# Fitting a helical minibinder to a MoaD/ThiS family protein

This site posed a problem of mixed chemistry: greasy leucine and methionine side chains lay beside acidic residues and exposed loop backbone. Covering nonpolar surface is generally favorable, but burying a polar group without a partner is costly.

The target was a MoaD/ThiS family protein from Xylanibacillus composti, and the binder was a 93-residue miniprotein that faced it with two helices. All structures and binding changes here were computed, not measured.

Target sequence: MKVMFSANGKLREALKGDVELYIEASSCSLHDAIRLVGEQLQPGQRDLLLDEDQHTVHQHILLAVNDEMVTEDEWLRDGDRISVLMPMAGG

Starting binder: HRQEETAEERRERFLRKLEILREFVEANAEEGLYGEERFDRLFESLARYFERETGDPEEAKLFRRQVETLREEFHELMAAAEGERRRRRHRRR

A model of the two together, with the target as the first chain:
């Protein structure tokens, strides 16, 4: 399947914009897709998105699929648009 | 470690989500990249998400009121961004 991954702030800069993910699995959770994106990041950048101790998305981050807020457990479909919104940190 | 979240912890978690949405609205209102319809969907979705998570109608009502307050601020932010673009056109006087 193919999905679009969009973020804001420093994560957007680290990813250099929107990212198309090609996932060979017939089923994929939002958590799995986020982990795949994390693997493309340097370890220091990955901390923006994931809690290293538990490998979960930071609880304050907003997760949306097709502009509807969801949990990490949401199942993805081909063509889905993932949005990850995080604090701008005033910086 | 599991879903043993207190009502207060849940409320705090969702208030932080609302703050992130506020920051996102402020950042995008100046650029004009995202229309009101997209933001309306996000606001409504956050309110519904809390309603599903809390299971408490009174908590859901309170949170929805906070979401509606932010939607009013969004209208004001969009008006301010329009005024700023207009001032930018008048800067060279």
């Amino acid at each position: 399947m193919k999905v679009m991954f969009s973020a804001n702030g420093k994560l957007r800069e680290a990813l250099k914009g929107d990212v198309e993910l090609y996932i060979e699995a017939s089923s994929c959770s939002l958590h799995d897709a986020i982990r795949l994106v994390g693997e493309q990041l340097q370890p220091g950048q990955r901390d923006l998105l994931l809690d290293e101790d538990q490998h979960t998305v930071h609880q304050h981050i907003l997760l949306a699929v097709n502009d509807e807020m969801v949990t990490e457990d949401e199942w993805l479909r081909d063509g889905d648009r993932i949005s990850v919104l995080m604090p701008m940190a005033g910086g | 470690h599991r879903q043993e979240e207190t009502a207060e912890e849940r409320r705090e978690r969702f208030l932080r989500k609302l703050e992130i949405l506020r920051e996102f609205v402020e950042a995008n209102a100046e650029e004009g990249l995202y229309g009101e319809e997209r933001f309306d969907r996000l606001f409504e979705s956050l309110a519904r998400y809390f309603e599903r998570e809390t299971g408490d109608p009174e908590e859901a009502k309170l949170f929805r009121r906070q979401v509606e307050t932010l939607r009013e601020e969004f209208h004001e932010l969009m008006a301010a961004a329009e005024g700023e673009r207009r001032r930018r056109r008048h800067r060279r006087r």

Every substitution was made in the binder, on the best design so far, called the parent sequence.

## 1. E23K

Glu23, in helix 1, hydrogen bonded to the backbone of target Met88. In silico, E23K lowered affinity. The variant had no reliable pose, but lysine cannot accept a hydrogen bond as glutamate does, which may have mattered.

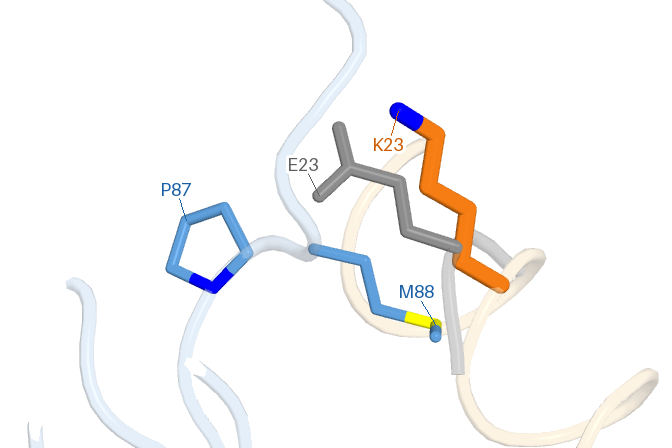
E23K near target Pro87 and Met88, with the old side chain gray, the new one orange and target residues blue. These views use one predicted model apiece and draw its polar contacts as dashes; the text goes by what most predictions agree on, which may be fewer bonds.

## 2. L42V

Leu42, in helix 2, rested against target Asp67. Scoring placed L42V below the parent sequence, and its docking was uncertain. Valine is shorter and less favorable in helices, so lost reach or a weakened helix could have been responsible.

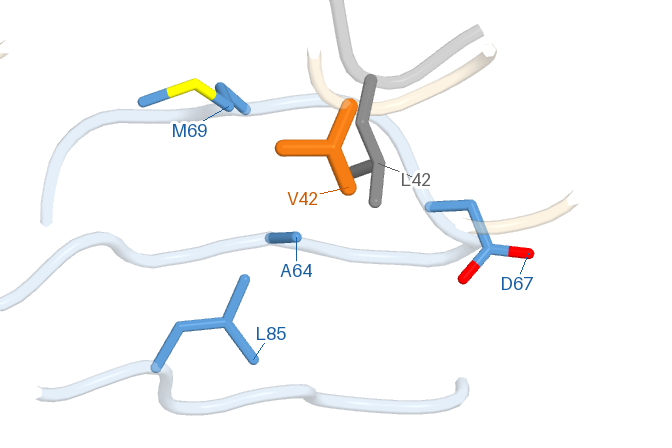
L42V with target Ala64, Asp67, Met69 and Leu85.

## 3. F24V

Phe24, in helix 1, leaned on target Leu85. The F24V variant was a stronger predicted binder and became the parent sequence.

Valine touched both Leu85 and Met86 of the target. Binder Leu21 gained target Leu62 and Met69, and binder Glu23 gained Pro87, although binder Lys17 and Ile20 gave up some contacts. Removing the bulky ring probably let the helix settle differently against this nonpolar patch.

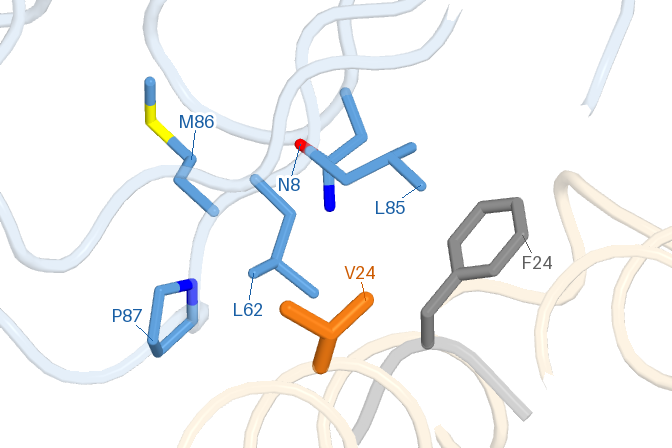
F24V with target Asn8, Leu62, Leu85, Met86 and Pro87.

## 4. E31H

Glu31, late in helix 1, only grazed target Asn8, Gly9 and Met88. In silico, E31H weakened binding. Histidine found no lasting partner, and binder Leu33 lost target Asn8 and Arg12, suggesting that the neighboring loop had been disturbed.

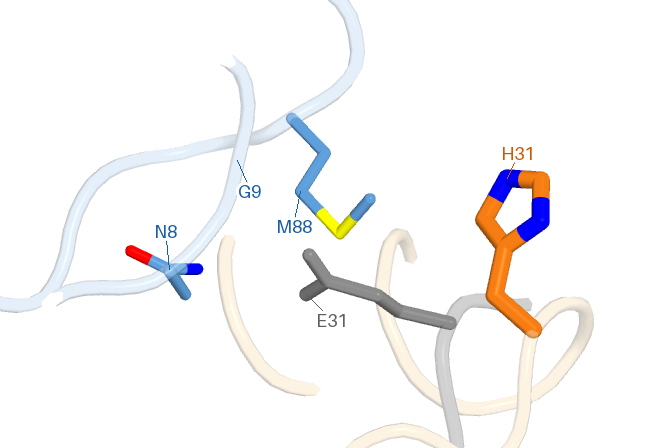
E31H with target Asn8, Gly9 and Met88.

## 5. K17A, I20R, E31Q and L42K

Binder Lys17 brushed target Leu62, Ile20 lay on His60 and Leu62, Glu31 remained peripheral, and Leu42 covered Asp67 and Met69. Scoring put the combination far below the parent sequence, with no dependable pose. Replacing two hydrophobic contacts with charged side chains was a plausible cause, though no substitution was isolated.

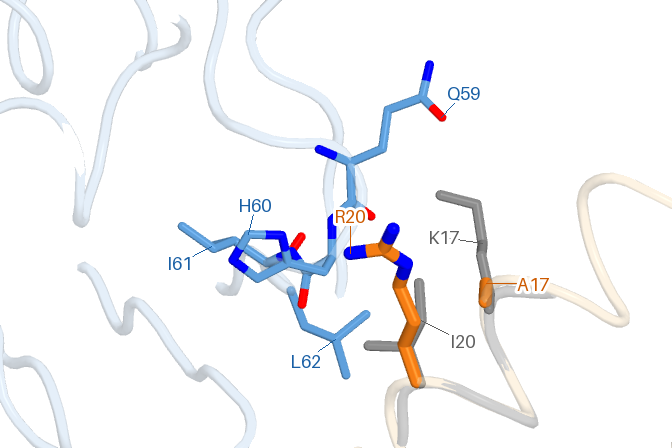
I20R and K17A, laid onto the earlier design's pose, with target Gln59, His60, Ile61 and Leu62.

## 6. I20T

Ile20, in helix 1, sat against target His60 and Leu62. The I20T variant was predicted to bind more tightly and was carried forward.

Threonine hydrogen bonded to the backbone of target His60 while touching Leu62, Met86 and Pro87. The pose shifted: binder Arg16 reached target His60, and Lys17 bonded to the backbone of Gln59 and Ile61, while binder Leu21 and Val24 lost some packing. Threonine probably suited this boundary because it offers a hydroxyl to the loop and a methyl to the nonpolar surface.

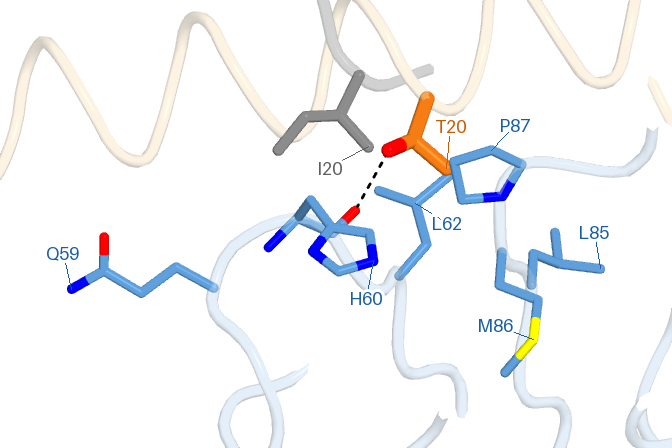
I20T with target Gln59, His60, Leu62, Leu85, Met86 and Pro87.

## 7. L33V, R41I, R52P and E53L

Binder loop residue Leu33 touched target Met88. In helix 2, Arg41 formed a salt bridge with target Asp67, Arg52 paired with Glu68 and the Met69 backbone, and Glu53 skimmed Thr71. In silico, the set sharply reduced affinity.

Only Ile41 kept a steady contact, with target Asp67. Both salt bridges were gone, and proline may have distorted the helix, but the blame could not be divided.

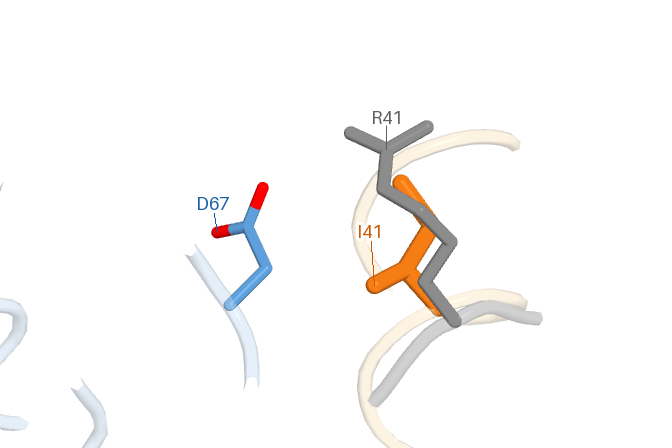
R41I beside target Asp67.

## 8. K17Q

Lys17, in helix 1, now bonded to the backbone of target Gln59 and Ile61 and lay across Leu62. Scoring placed K17Q far below the parent sequence.

Glutamine kept only the Leu62 contact, and binder Arg52 lost its bonds to target Glu68 and Met69. Lysine's long, charged side chain can donate to several backbone carbonyls at once, which a shorter, neutral amide apparently could not match.

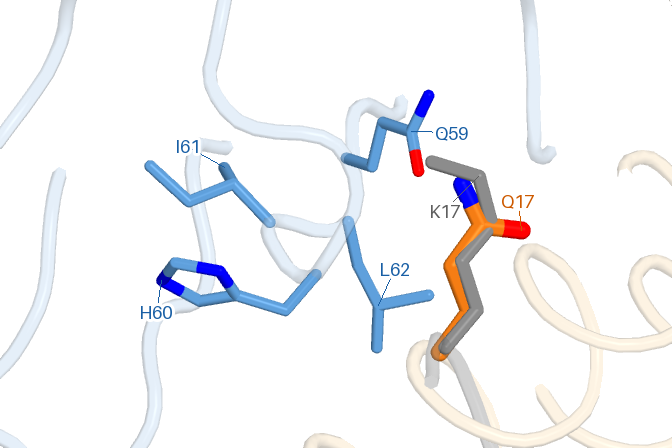
K17Q with target Gln59, His60, Ile61 and Leu62.

## 9. Y49L

Tyr49, in helix 2, covered target Met69 and Val70. The Y49L variant was a roughly equivalent binder in the model and was not kept.

Leucine held both contacts and added target Thr71, so the aromatic ring seemed dispensable. Binder Arg52 again lost its bonds, this time without a net penalty, which pointed to Lys17's own bonds as the main loss in K17Q.

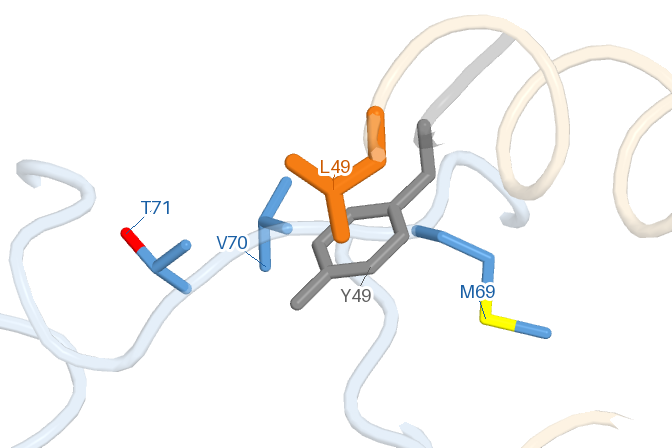
Y49L with target Met69, Val70 and Thr71.

## 10. E30P

Glu30, late in helix 1, had no persistent target contact. In silico, E30P left affinity about the same, and the parent sequence stayed. Proline made no contact either, and was perhaps tolerated because the helix was nearly at its end.

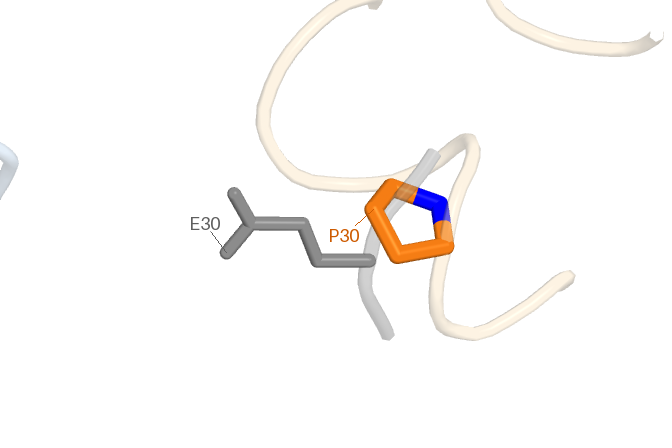
E30P, with no target residue close enough to draw.

## 11. E31Q

Glu31 now just brushed target Met88. Scoring put E31Q about level with the parent sequence, which was retained. Glutamine had no steady contact, so the charge seemed unnecessary. Its shape resembles glutamate's, possibly explaining why it fared better than histidine had in an earlier parent.

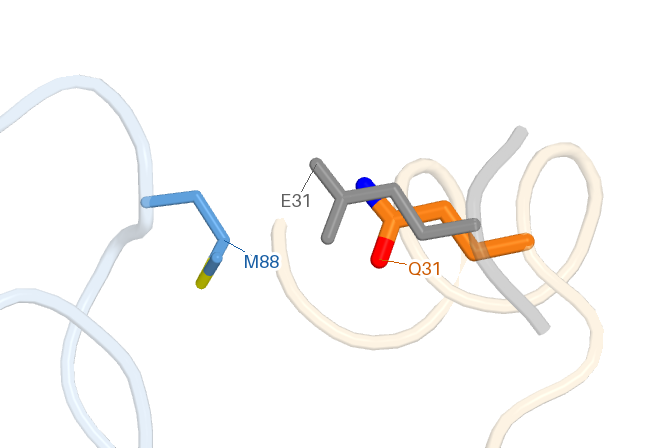
E31Q near target Met88.

## 12. R2K

Arg2, in the binder's N-terminal loop, made glancing contact with target Asp73. The R2K variant was predicted to bind about equally and was not adopted. Lysine kept the charge and lost a contact that had probably contributed little.

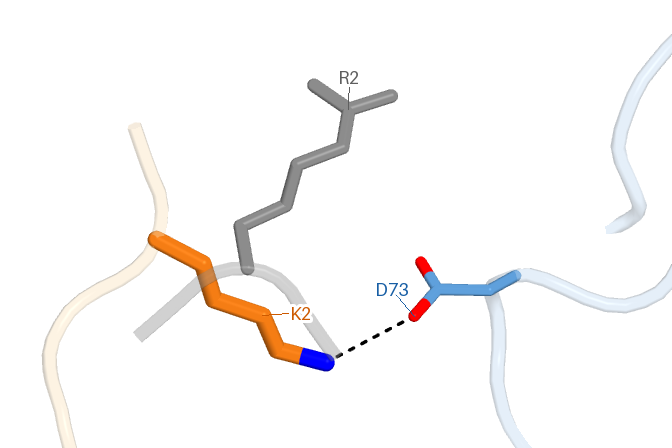
R2K near target Asp73.

## 13. E53V

Glu53, in helix 2, lightly touched target Thr71. In silico, E53V lowered affinity greatly. Valine touched Thr71 just as lightly, so the contacts did not explain the drop. Variant 7 had also put a hydrophobic residue here, though among other substitutions.

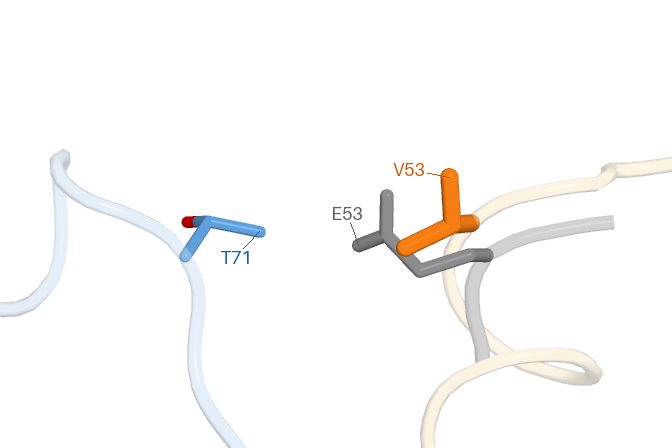
E53V near target Thr71.

## 14. R13K, R16A, S45I and L46Y

In helix 1, Arg13 grazed target Gln59 and Arg16 hydrogen bonded to His60. In helix 2, Ser45 bonded to the backbone of target Asp67 and Met69, and Leu46 rested on Met69. Scoring placed this set far below the parent sequence, and no trustworthy pose emerged. Losing serine's hydroxyl while enlarging two adjacent residues may have crowded the target loop, but the effects were not separated.

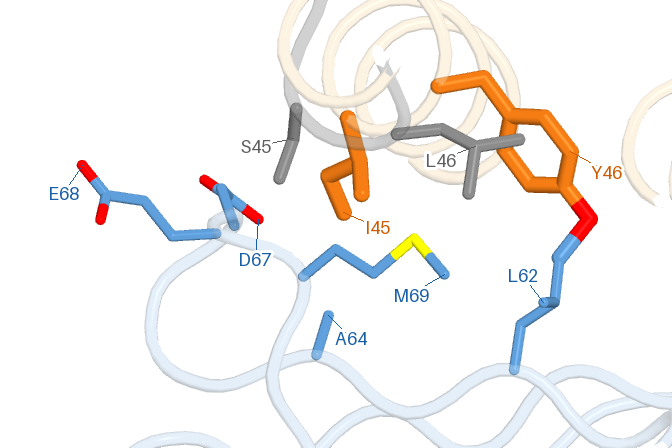
S45I and L46Y with target Leu62, Ala64, Asp67, Glu68 and Met69.

## 15. V24E

Val24, in helix 1, sat loosely against target Asn8, Leu85 and Met86. The V24E variant was a much weaker predicted binder.

Glutamate hydrogen bonded to target Asn8 and packed against Leu85, while binder Leu42 lost target Met69. The cost of placing a carboxylate beside nonpolar side chains probably outweighed the new bond. With F24V, this suggested a preference for a small hydrophobic residue.

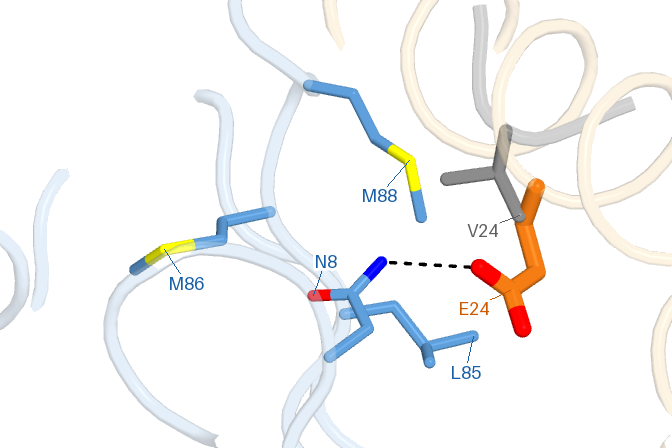
V24E with target Asn8, Leu85, Met86 and Met88.

## 16. H1P, L21M, R38Q and G55P

Binder loop residues His1 and Gly55 had no regular target contact. Leu21, in helix 1, touched target Leu62, and Arg38, in helix 2, formed a salt bridge with Asp67 and a hydrogen bond with Ser83. In silico, the combination raised affinity, and it became the parent sequence.

Met21 still met target Leu62, while Gln38 hydrogen bonded to and lay against Asp67, so that salt bridge was evidently replaceable. Neither proline engaged the target, though they may have stiffened their loops. No single substitution could be credited.

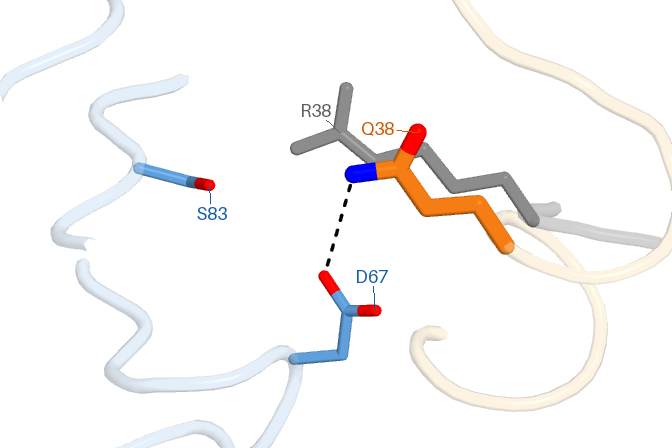
R38Q with target Asp67 and Ser83.

## 17. A27I, Y34F, S45V and R52M

Binder Ala27 touched target Met88, and loop residue Tyr34 covered Leu85. Ser45 bonded to target Glu68 and the Met69 backbone, which Arg52 also bound. Scoring put the variant far below the parent sequence, without a credible pose. Three side chains lost their hydrogen bonding groups together. As in variant 14, Ser45 was among those replaced, making it a suspect only.

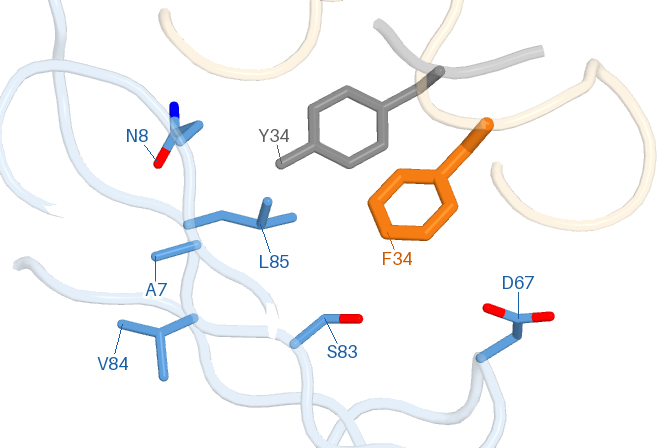
Y34F with target Ala7, Asn8, Asp67, Ser83, Val84 and Leu85.

## 18. R16A, T20I, L46F and Y49L

Binder Arg16 lay on target His60, Thr20 bonded to that residue's backbone, Leu46 touched Met69, and Tyr49 covered Met69 and Val70. This variant was predicted to bind more weakly than the parent sequence.

The pose shifted. Ala16 lost contact, Ile20 lacked the hydrogen bond, and binder Lys17 and Arg52 lost their backbone bonds. Phe46 and Leu49 still touched target Met69, and binder Met21 and Val24 gained packing. This resembled I20T in reverse, although the other substitutions could have contributed.

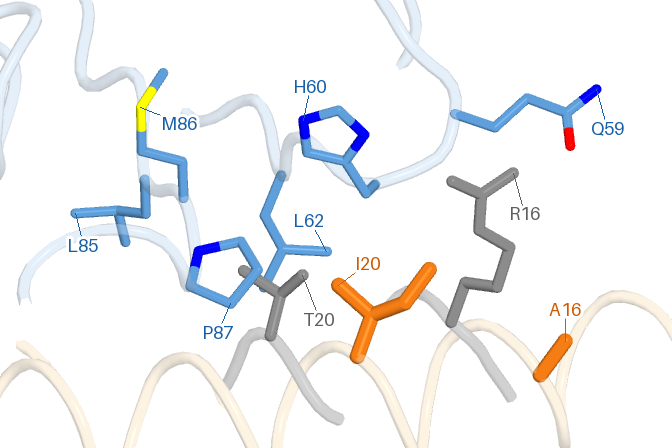
T20I and R16A with target Gln59, His60, Leu62, Leu85, Met86 and Pro87.

## What the predictions favored

The best design was variant 16, carrying H1P, I20T, L21M, F24V, R38Q and G55P. It ranked far above the start, with a confidently predicted interface.

Final binder: PRQEETAEERRERFLRKLETMREVVEANAEEGLYGEEQFDRLFESLARYFERETPDPEEAKLFRRQVETLREEFHELMAAAEGERRRRRHRRR

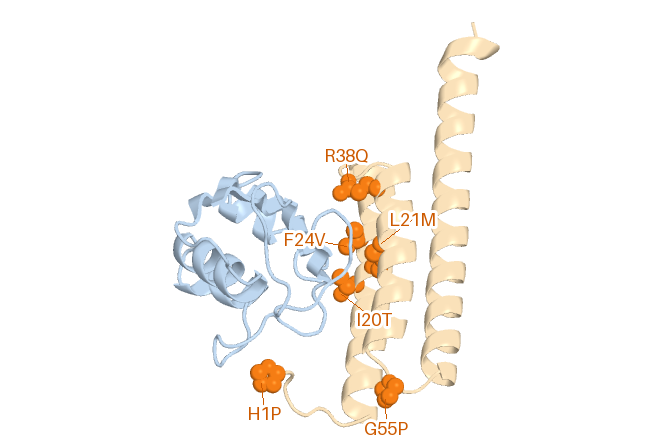
The final complex, with the target pale blue, the binder pale orange and side chains that differ from the start as orange spheres.

On helix 1, the predictions favored lysine at 17 and threonine at 20, bonding to the backbone of target Gln59 through Ile61. Beside them, they favored nonpolar side chains: leucine or methionine at 21 against target Leu62, and a small one at 24 near Leu85 and Met86.

On helix 2, the best design met target Asp67 through Val70 with Gln38, Arg41, Leu42, Ser45, Leu46, Tyr49 and Arg52. Leucine was preferred to valine at 42, and either tyrosine or leucine served at 49. The case for a small hydroxyl residue at 45 rested only on combined substitutions.

The predictions argued against glutamine at 17, lysine at 23, a bulky ring or acid at 24, histidine at 31 and valine at 53. Overall, they favored supplying hydrogen bonds to the target's loop backbone while keeping charge off its nonpolar patch.